Mutating a nanobody against glutaredoxin

The target was a glutaredoxin from Gammaproteobacteria.

Target sequence: MAKIEIYTKHYCPHCKAAKHTLKRLGLTYREIEVSDNPTRLNEMKNRSQRRTVPQIFVGDHHVGGNDDLVASIRSGNFEQILERQGITHNAK

Starting nanobody, numbered sequentially rather than by an antibody scheme: QLQLVESGGGLVQAGGSMRLSCAASGTSSIVIAGWHRQAPGKQRELVAKILFSMPAYDDSVKGRFTISRDNTKNTVYLQMNSLKVEDTAVYYCAAIGVFDIGETYWGQGTQVTVSS

A model of the two together, with the target as the first chain:
Amino acid sequence: MAKIEIYTKHYCPHCKAAKHTLKRLGLTYREIEVSDNPTRLNEMKNRSQRRTVPQIFVGDHHVGGNDDLVASIRSGNFEQILERQGITHNAK
Amino acid sequence: QLQLVESGGGLVQAGGSMRLSCAASGTSSIVIAGWHRQAPGKQRELVAKILFSMPAYDDSVKGRFTISRDNTKNTVYLQMNSLKVEDTAVYYCAAIGVFDIGETYWGQGTQVTVSS
């Protein structure tokens, strides 16, 4: 089952924006909070090659941060990513 | 960024069919659109939505309703077949555009009345 995952920290406006966008599109996601959690933070850095939050994944595909998410929606790339990863959405 | 105008509502006998249209105008392409309905004395409920080209339906309408879109006309449709009296409601179109992900735009609603 493909999943959307987002790495976040406490007090992160870009994280809130990204989560809000995913919810408004009717997409479920797993939040991985990395504040005071070195194991999860290292996981994020290894997967994304980035040091900052948010970092968004669709399955194994790295979307990036909030600006990358919005850009991918506008360009049509996000639609392609969802299709390739087999993501569905629900009416609830 | 978007203005939505519903059309196609009216009176129909049970078992009949009706197609609703939601014409969008403005500067933004639709990312996700949906149809909601509100019967008298009830809360507005989602009926169907379409994210990009992927539809999803409430269980109460699966197999009877089809949501679709025509990007060349910037219009979203709801084909309603096998209509039942309990489908009677005001139907509202809602959408989110690519240039303002933070805003949900709503139409004014169109009445659908299903008579026995």

All structures and changes in binding described here were predicted by computation, and none was confirmed by measurement.

1. For the Ser53→Gln/Pro55→Gly/Ala56→Val/Ile96→Val variant, predicted affinity declined from that of the starting design. Binder Ala56 had rested against target His89, Asn90 and Ala91, and binder Ile96 against target Arg24, while the other mutated residues made little contact. The variant could not be placed reliably on the target, which left the cause open. The starting design remained the running best.

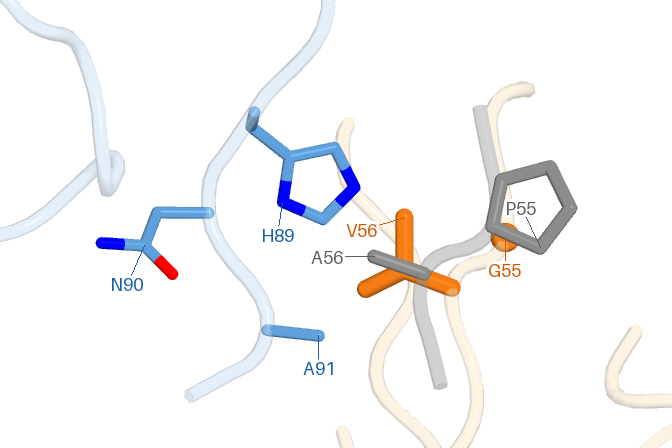
Ala56→Val and Pro55→Gly near target His89, Asn90 and Ala91, with old side chains gray, new ones orange and target residues blue. Here and below, any dashes link polar atoms that lie close in one sampled model; the description keeps to bonds found in a majority of the models.

2. When the binder took on Ser53→Arg/Val98→Ser/Phe99→Tyr/Glu103→Arg, its predicted engagement with the target was roughly preserved. In CDR3, the backbone hydrogen bond to target Arg74 passed from position 98 to 99, and position 103 lost its backbone bond to target Arg24. Binder Arg53 only grazed target Glu79 and Glu83. The mutations were not kept.

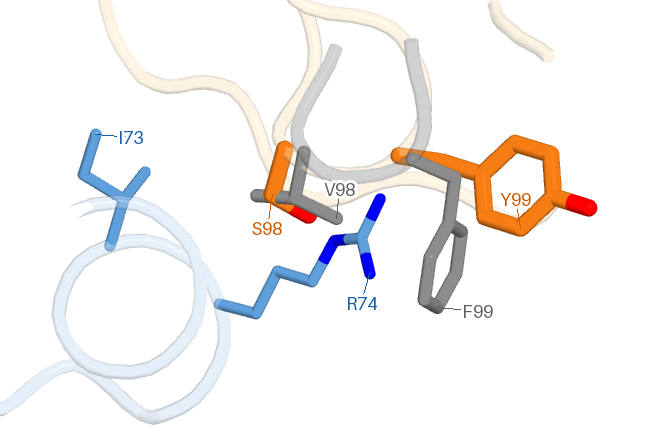
Val98→Ser and Phe99→Tyr beside target Ile73 and Arg74.

3. Swapping in Lys49→Asn/Met54→Val/Ala56→Gln/Phe99→Glu left an about equally good predicted binder. Binder Glu99 formed a salt bridge with target Arg74, and binder Asn49 and Gln56 hydrogen-bonded to the backbone of target Ala91. However, binder Val98 lost its backbone bond to that arginine and binder Leu46 its contact with that alanine. Gains and losses may have cancelled, and the running best stood.

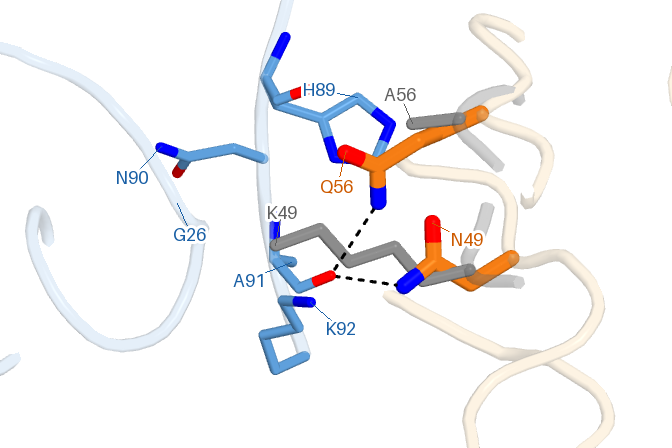
Ala56→Gln and Lys49→Asn with target Gly26 and His89 through Lys92.

4. Computed against the running best, Phe52→Arg was negative for binding. This CDR2 phenylalanine had lain against Phe78, Glu79 and Leu82 on a target helix. The variant gave no trustworthy bound structure and was dropped; a charged group plausibly suited this largely hydrophobic patch less well than an aromatic ring.

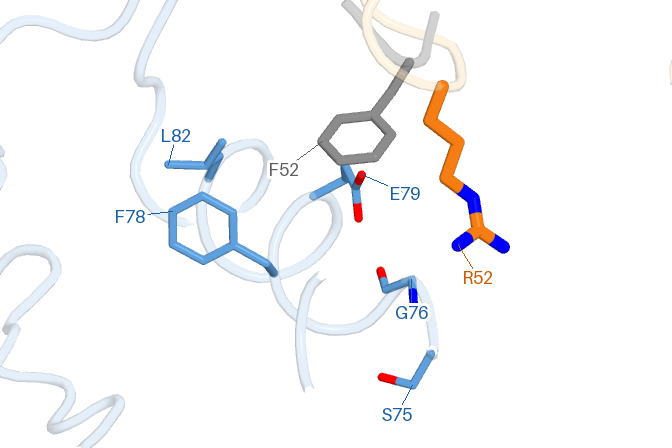
Phe52→Arg with target Phe78, Glu79 and Leu82.

5. Predicted affinity following Ile101→Leu turned out higher. In CDR3, isoleucine had touched target Thr21, whereas leucine reached target Val70 and Ile73 and kept the backbone hydrogen bond to target Arg24. Binder Val31 also gained contact with target Leu25. Moving the side-chain branch one carbon outward probably gave a better fit to the nonpolar surface. This variant became the running best.

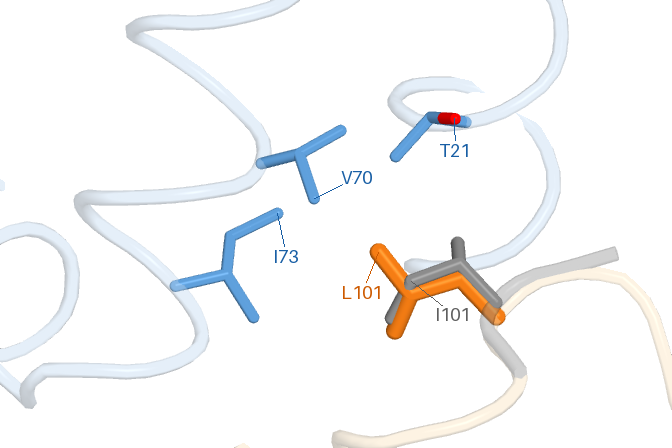
Ile101→Leu among target Thr21, Val70 and Ile73.

6. For the Ser53→Arg variant, computed affinity held about steady. Serine had only skimmed target Glu79 and Glu83, and arginine made a salt bridge with the former. An exposed ion pair often scarcely repays the cost of shedding water and ordering a flexible side chain, which may have applied here. The running best was unchanged.

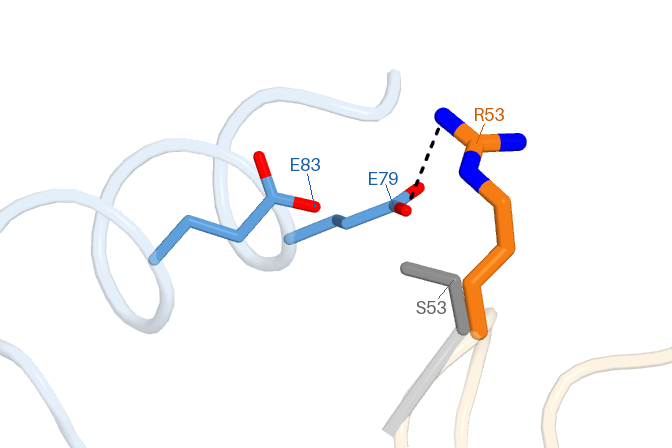
Ser53→Arg facing target Glu79 and Glu83.

7. When the binder took on Lys49→Ser/Ser53→Arg/Phe99→Tyr/Glu103→Arg, its modelled engagement was enhanced. Binder Lys49 had touched target His89 and Ala91 and bonded to the backbone of target Asn90; serine instead hydrogen-bonded to the histidine. Binder Arg103 gained a backbone bond to target Arg24, while binder Met54 lost its own to target His89. Binder Arg53 and Tyr99 stayed peripheral. No single mutation could be credited, and all four were carried forward.

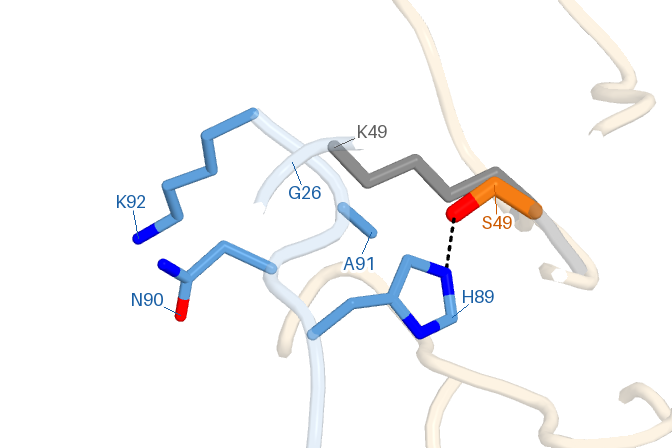
Lys49→Ser near target His89, Asn90 and Ala91.

8. Swapping in Val31→Gln/Ser49→Lys/Leu51→Asn/Arg53→Trp left a far weaker predicted binder. The nanobody shifted on the target. Binder Val31 and Leu51 had together covered target Leu25, Leu27, Ile73 and His89, and their replacements bonded to target backbone instead. Binder Lys49 lacked serine's bond to target His89, though binder Trp53 reached target Glu79 and Thr88. Lost hydrophobic contact was a plausible cause, but was not isolated. The set was discarded.

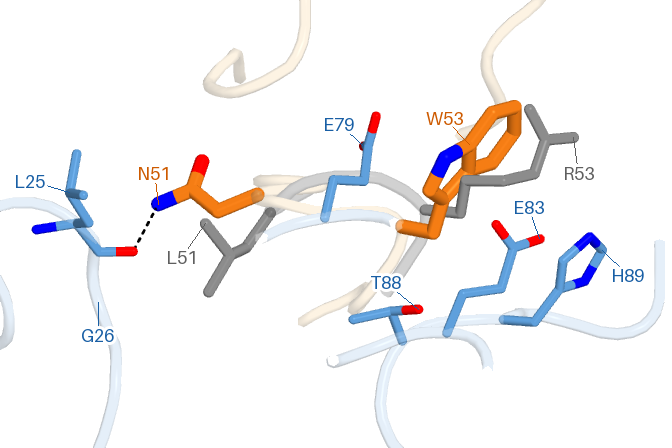
Arg53→Trp and Leu51→Asn near target Leu25, Glu79 and Thr88, with the old binder laid onto the new pose.

9. Computed against the running best, Phe52→Lys was strongly negative for binding. Lysine retained contact with target Glu79 but not target Phe78 or Leu82, and neighbouring binder Leu51 came away from target Leu25 and Leu27. A positive charge near the glutamate apparently could not replace the ring, so phenylalanine stayed.

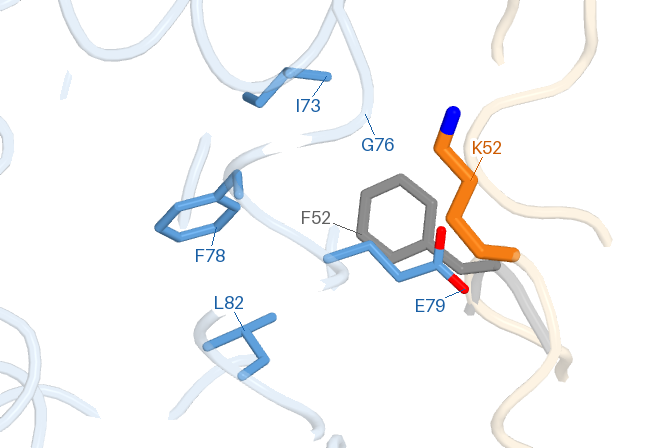
Phe52→Lys beside target Phe78, Glu79 and Leu82.

10. Predicted affinity following Leu101→Thr turned out much lower. Threonine hydrogen-bonded to target Thr21 and still contacted target Arg24 and Ile73, but no longer reached target Val70. Backbone bonds elsewhere were both gained and lost. Threonine and isoleucine both branch at the beta carbon and both missed that valine, suggesting that leucine's shape mattered along with its hydrophobicity. Leucine was retained.

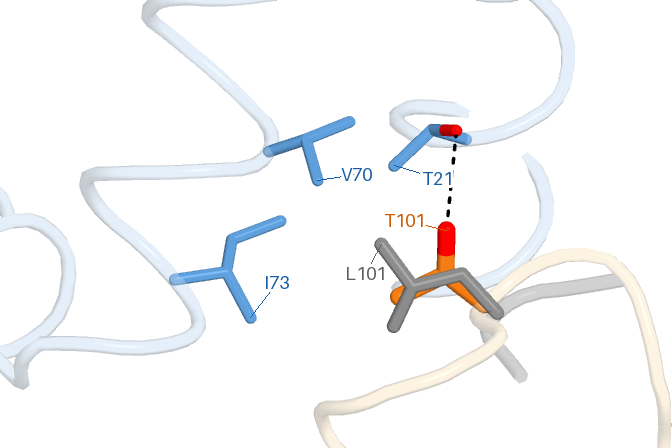
Leu101→Thr among target Thr21, Val70 and Ile73.

11. For the Leu51→Val variant, modelled affinity declined sharply. The shorter side chain still met target Leu25 and His89, adding a backbone bond to the latter, but lost target Leu27. Nearby contacts rearranged, and binder Ser49 lost its hydrogen bond to the histidine. Being nonpolar was seemingly insufficient without leucine's reach, and the mutation was rejected.

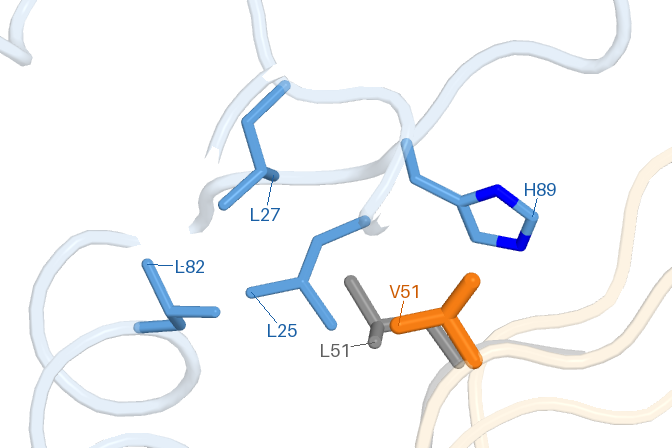
Leu51→Val with target Leu25, Leu27 and His89.

12. When the binder took on Ser49→Thr/Pro55→Ala/Val98→Gln/Gly102→Asp, its predicted engagement was impaired. Binder Thr49 kept the bond to target His89, and position 55 remained marginal. Binder Gln98 retained the backbone bond to target Arg74 without valine's packing, while binder Asp102 lost glycine's backbone bond to target Arg24. The CDR3 mutations were the likelier causes, though neither was tested alone. Nothing was kept.

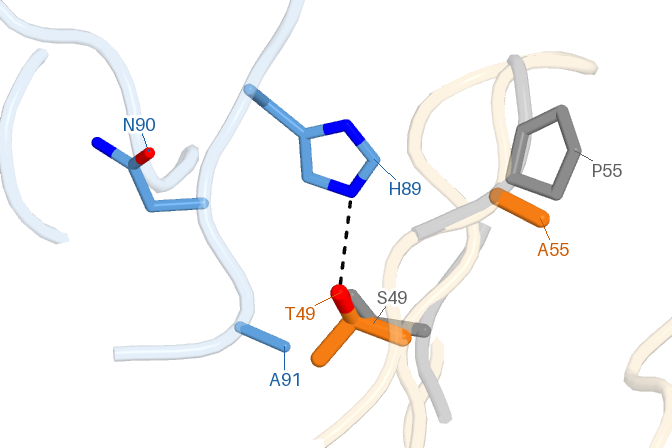
Ser49→Thr and Pro55→Ala near target His89, Asn90 and Ala91.

13. Swapping in Ile32→Arg made the nanobody a stronger predicted binder. This CDR1 position kept its contact with target Leu25 and added hydrogen bonds to the backbones of target Arg24 and Asn90. Binder Ser49 settled against target His89 and Ala91, although binder Gly102 lost its backbone bond. Arginine's aliphatic stem probably stood in for isoleucine while its tip linked separate target segments. This variant became the running best.

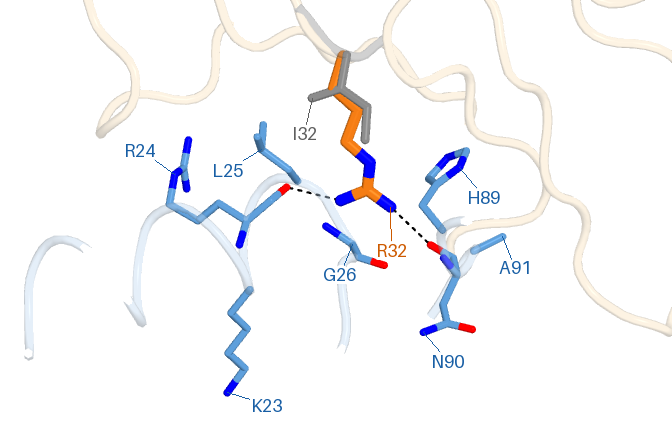
Ile32→Arg with target Arg24, Leu25 and Asn90.

14. Computed against the running best, Arg32→Pro/Ala56→Ser/Leu101→Ile/Gly102→Asp was strongly negative for binding. No dependable complex emerged, so the new contacts were unknown. The set removed binder Arg32 and Leu101, each previously beneficial alone, and proline may also have strained the backbone. The shares could not be separated, and the variant was dropped.

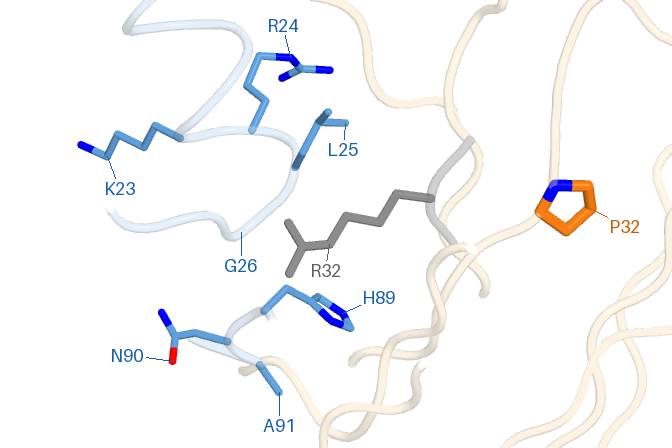
Arg32→Pro near target Arg24, Leu25 and Asn90, with the variant laid onto the earlier design's pose.

15. Predicted affinity following Arg32→Ala turned out far lower. Alanine could not bond to the backbones of target Arg24 and Asn90 as arginine had, and it hardly reached target Leu25. It thus lacked even the packing that isoleucine had supplied, which may explain the size of the loss. Arginine stayed.

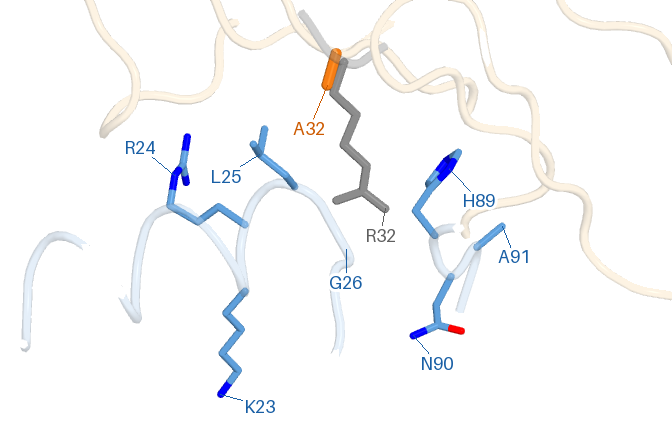
Arg32→Ala beside target Arg24, Leu25 and Asn90.

16. For the Phe52→Arg variant, now made on the current running best, computed affinity again declined. Like lysine, arginine touched target Glu79 but lost target Phe78 and Leu82. Binder Ser49 and Ala56 also parted from target Ala91, and binder Val98 from target Ile73. This supported the inference that the patch preferred a nonpolar ring, and the mutation was not kept.

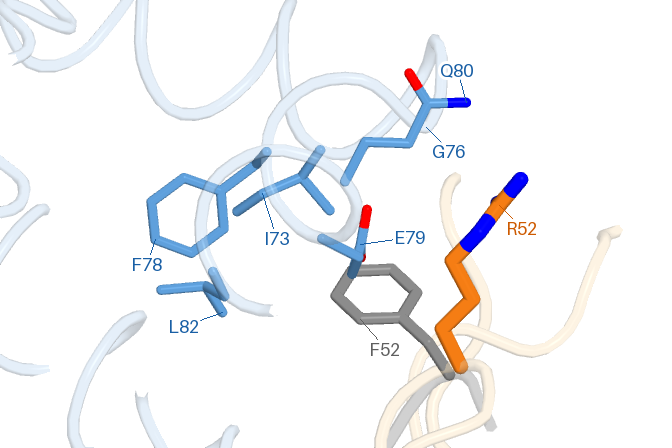
Phe52→Arg near target Ile73, Phe78, Glu79 and Leu82.

17. When the binder took on Ile96→Tyr, its modelled engagement was impaired. Tyrosine leaned on target Arg24 as isoleucine had, but binder Leu101 lost contact with target Val70. The larger ring may have nudged CDR3 out of its close fit. Isoleucine was retained.

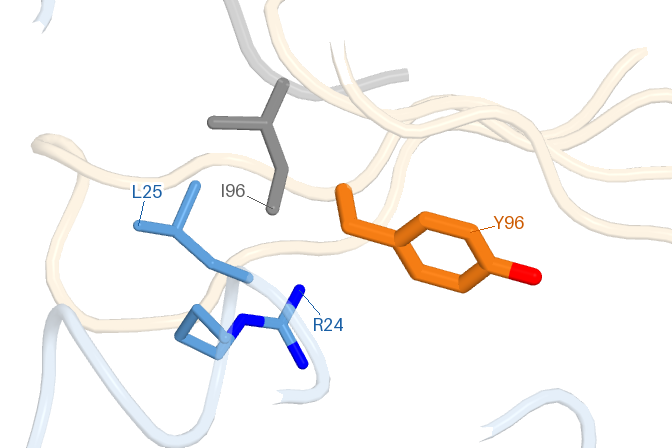
Ile96→Tyr beside target Arg24 and Leu25.

18. Swapping in Ser49→Phe/Pro55→Ala/Tyr99→Asp/Arg103→Lys left a much weaker predicted binder. Binder Phe49 lay against target Gly26 and Asn90 in place of serine's contacts with target His89 and Ala91. Binder Arg32 lost its bond to target Asn90, and binder Leu46 and Leu51 also lost contacts. Binder Asp99 only brushed target Arg74, while binder Lys103 kept its backbone bond. Crowding at position 49 was one possible cause, and the set was discarded.

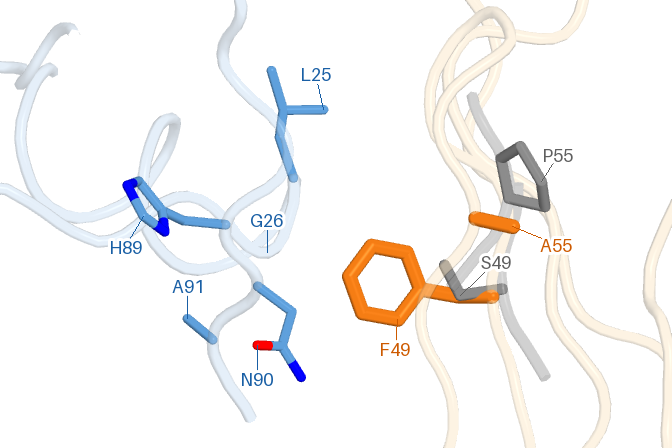
Ser49→Phe and Pro55→Ala with target Gly26, His89, Asn90 and Ala91.

19. Computed against the running best, Ser49→Tyr was strongly negative for binding. Tyrosine bonded to the backbone of target Gly26 and still touched target His89, but gave up serine's hydrogen bond there and its contact with target Ala91. Although binder Met54 gained contact with the histidine, binder Arg32 again lost its bond to target Asn90. A rigid ring at position 49 seemed to disrupt that link, so serine stayed.

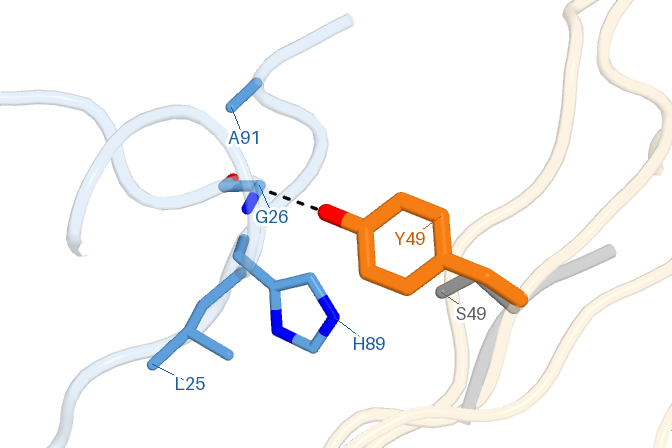
Ser49→Tyr with target Gly26, His89 and Ala91.

The best design overall was variant 13, carrying Ile32→Arg/Lys49→Ser/Ser53→Arg/Phe99→Tyr/Ile101→Leu/Glu103→Arg. It was predicted to bind far better than the starting nanobody, and its interface was modelled with confidence.

Final sequence: QLQLVESGGGLVQAGGSMRLSCAASGTSSIVRAGWHRQAPGKQRELVASILFRMPAYDDSVKGRFTISRDNTKNTVYLQMNSLKVEDTAVYYCAAIGVYDLGRTYWGQGTQVTVSS

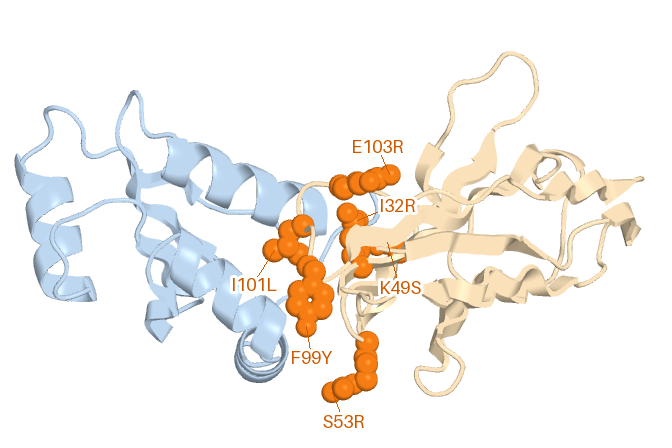
The whole final complex, with the target pale blue, the binder pale orange and side chains that differ from the start as orange spheres.

Against this target, the predictions favored closely fitted hydrophobic side chains: binder Leu51 against target Leu25 and Leu27, binder Phe52 against target Phe78 and Leu82, and binder Leu101 against target Val70 and Ile73. They also favored a long hydrogen-bond donor at binder position 32, where arginine covered target Leu25 and joined the backbones of target Arg24 and Asn90. Small, polar Ser49 on the binder was compatible with that link and bonded to target His89, although its advantage over lysine was never isolated.

Binder positions 53, 99 and 103 appeared more tolerant. Binder Arg53 formed salt bridges with target Glu79 and Glu83 in the final model, yet had brought no predicted gain alone. The predictions argued against positive charge at binder position 52, shorter or beta-branched residues at 51 and 101, truncation at 32, and aromatic bulk at 49 or 96. They favored new polar contacts where the hydrophobic fit was preserved.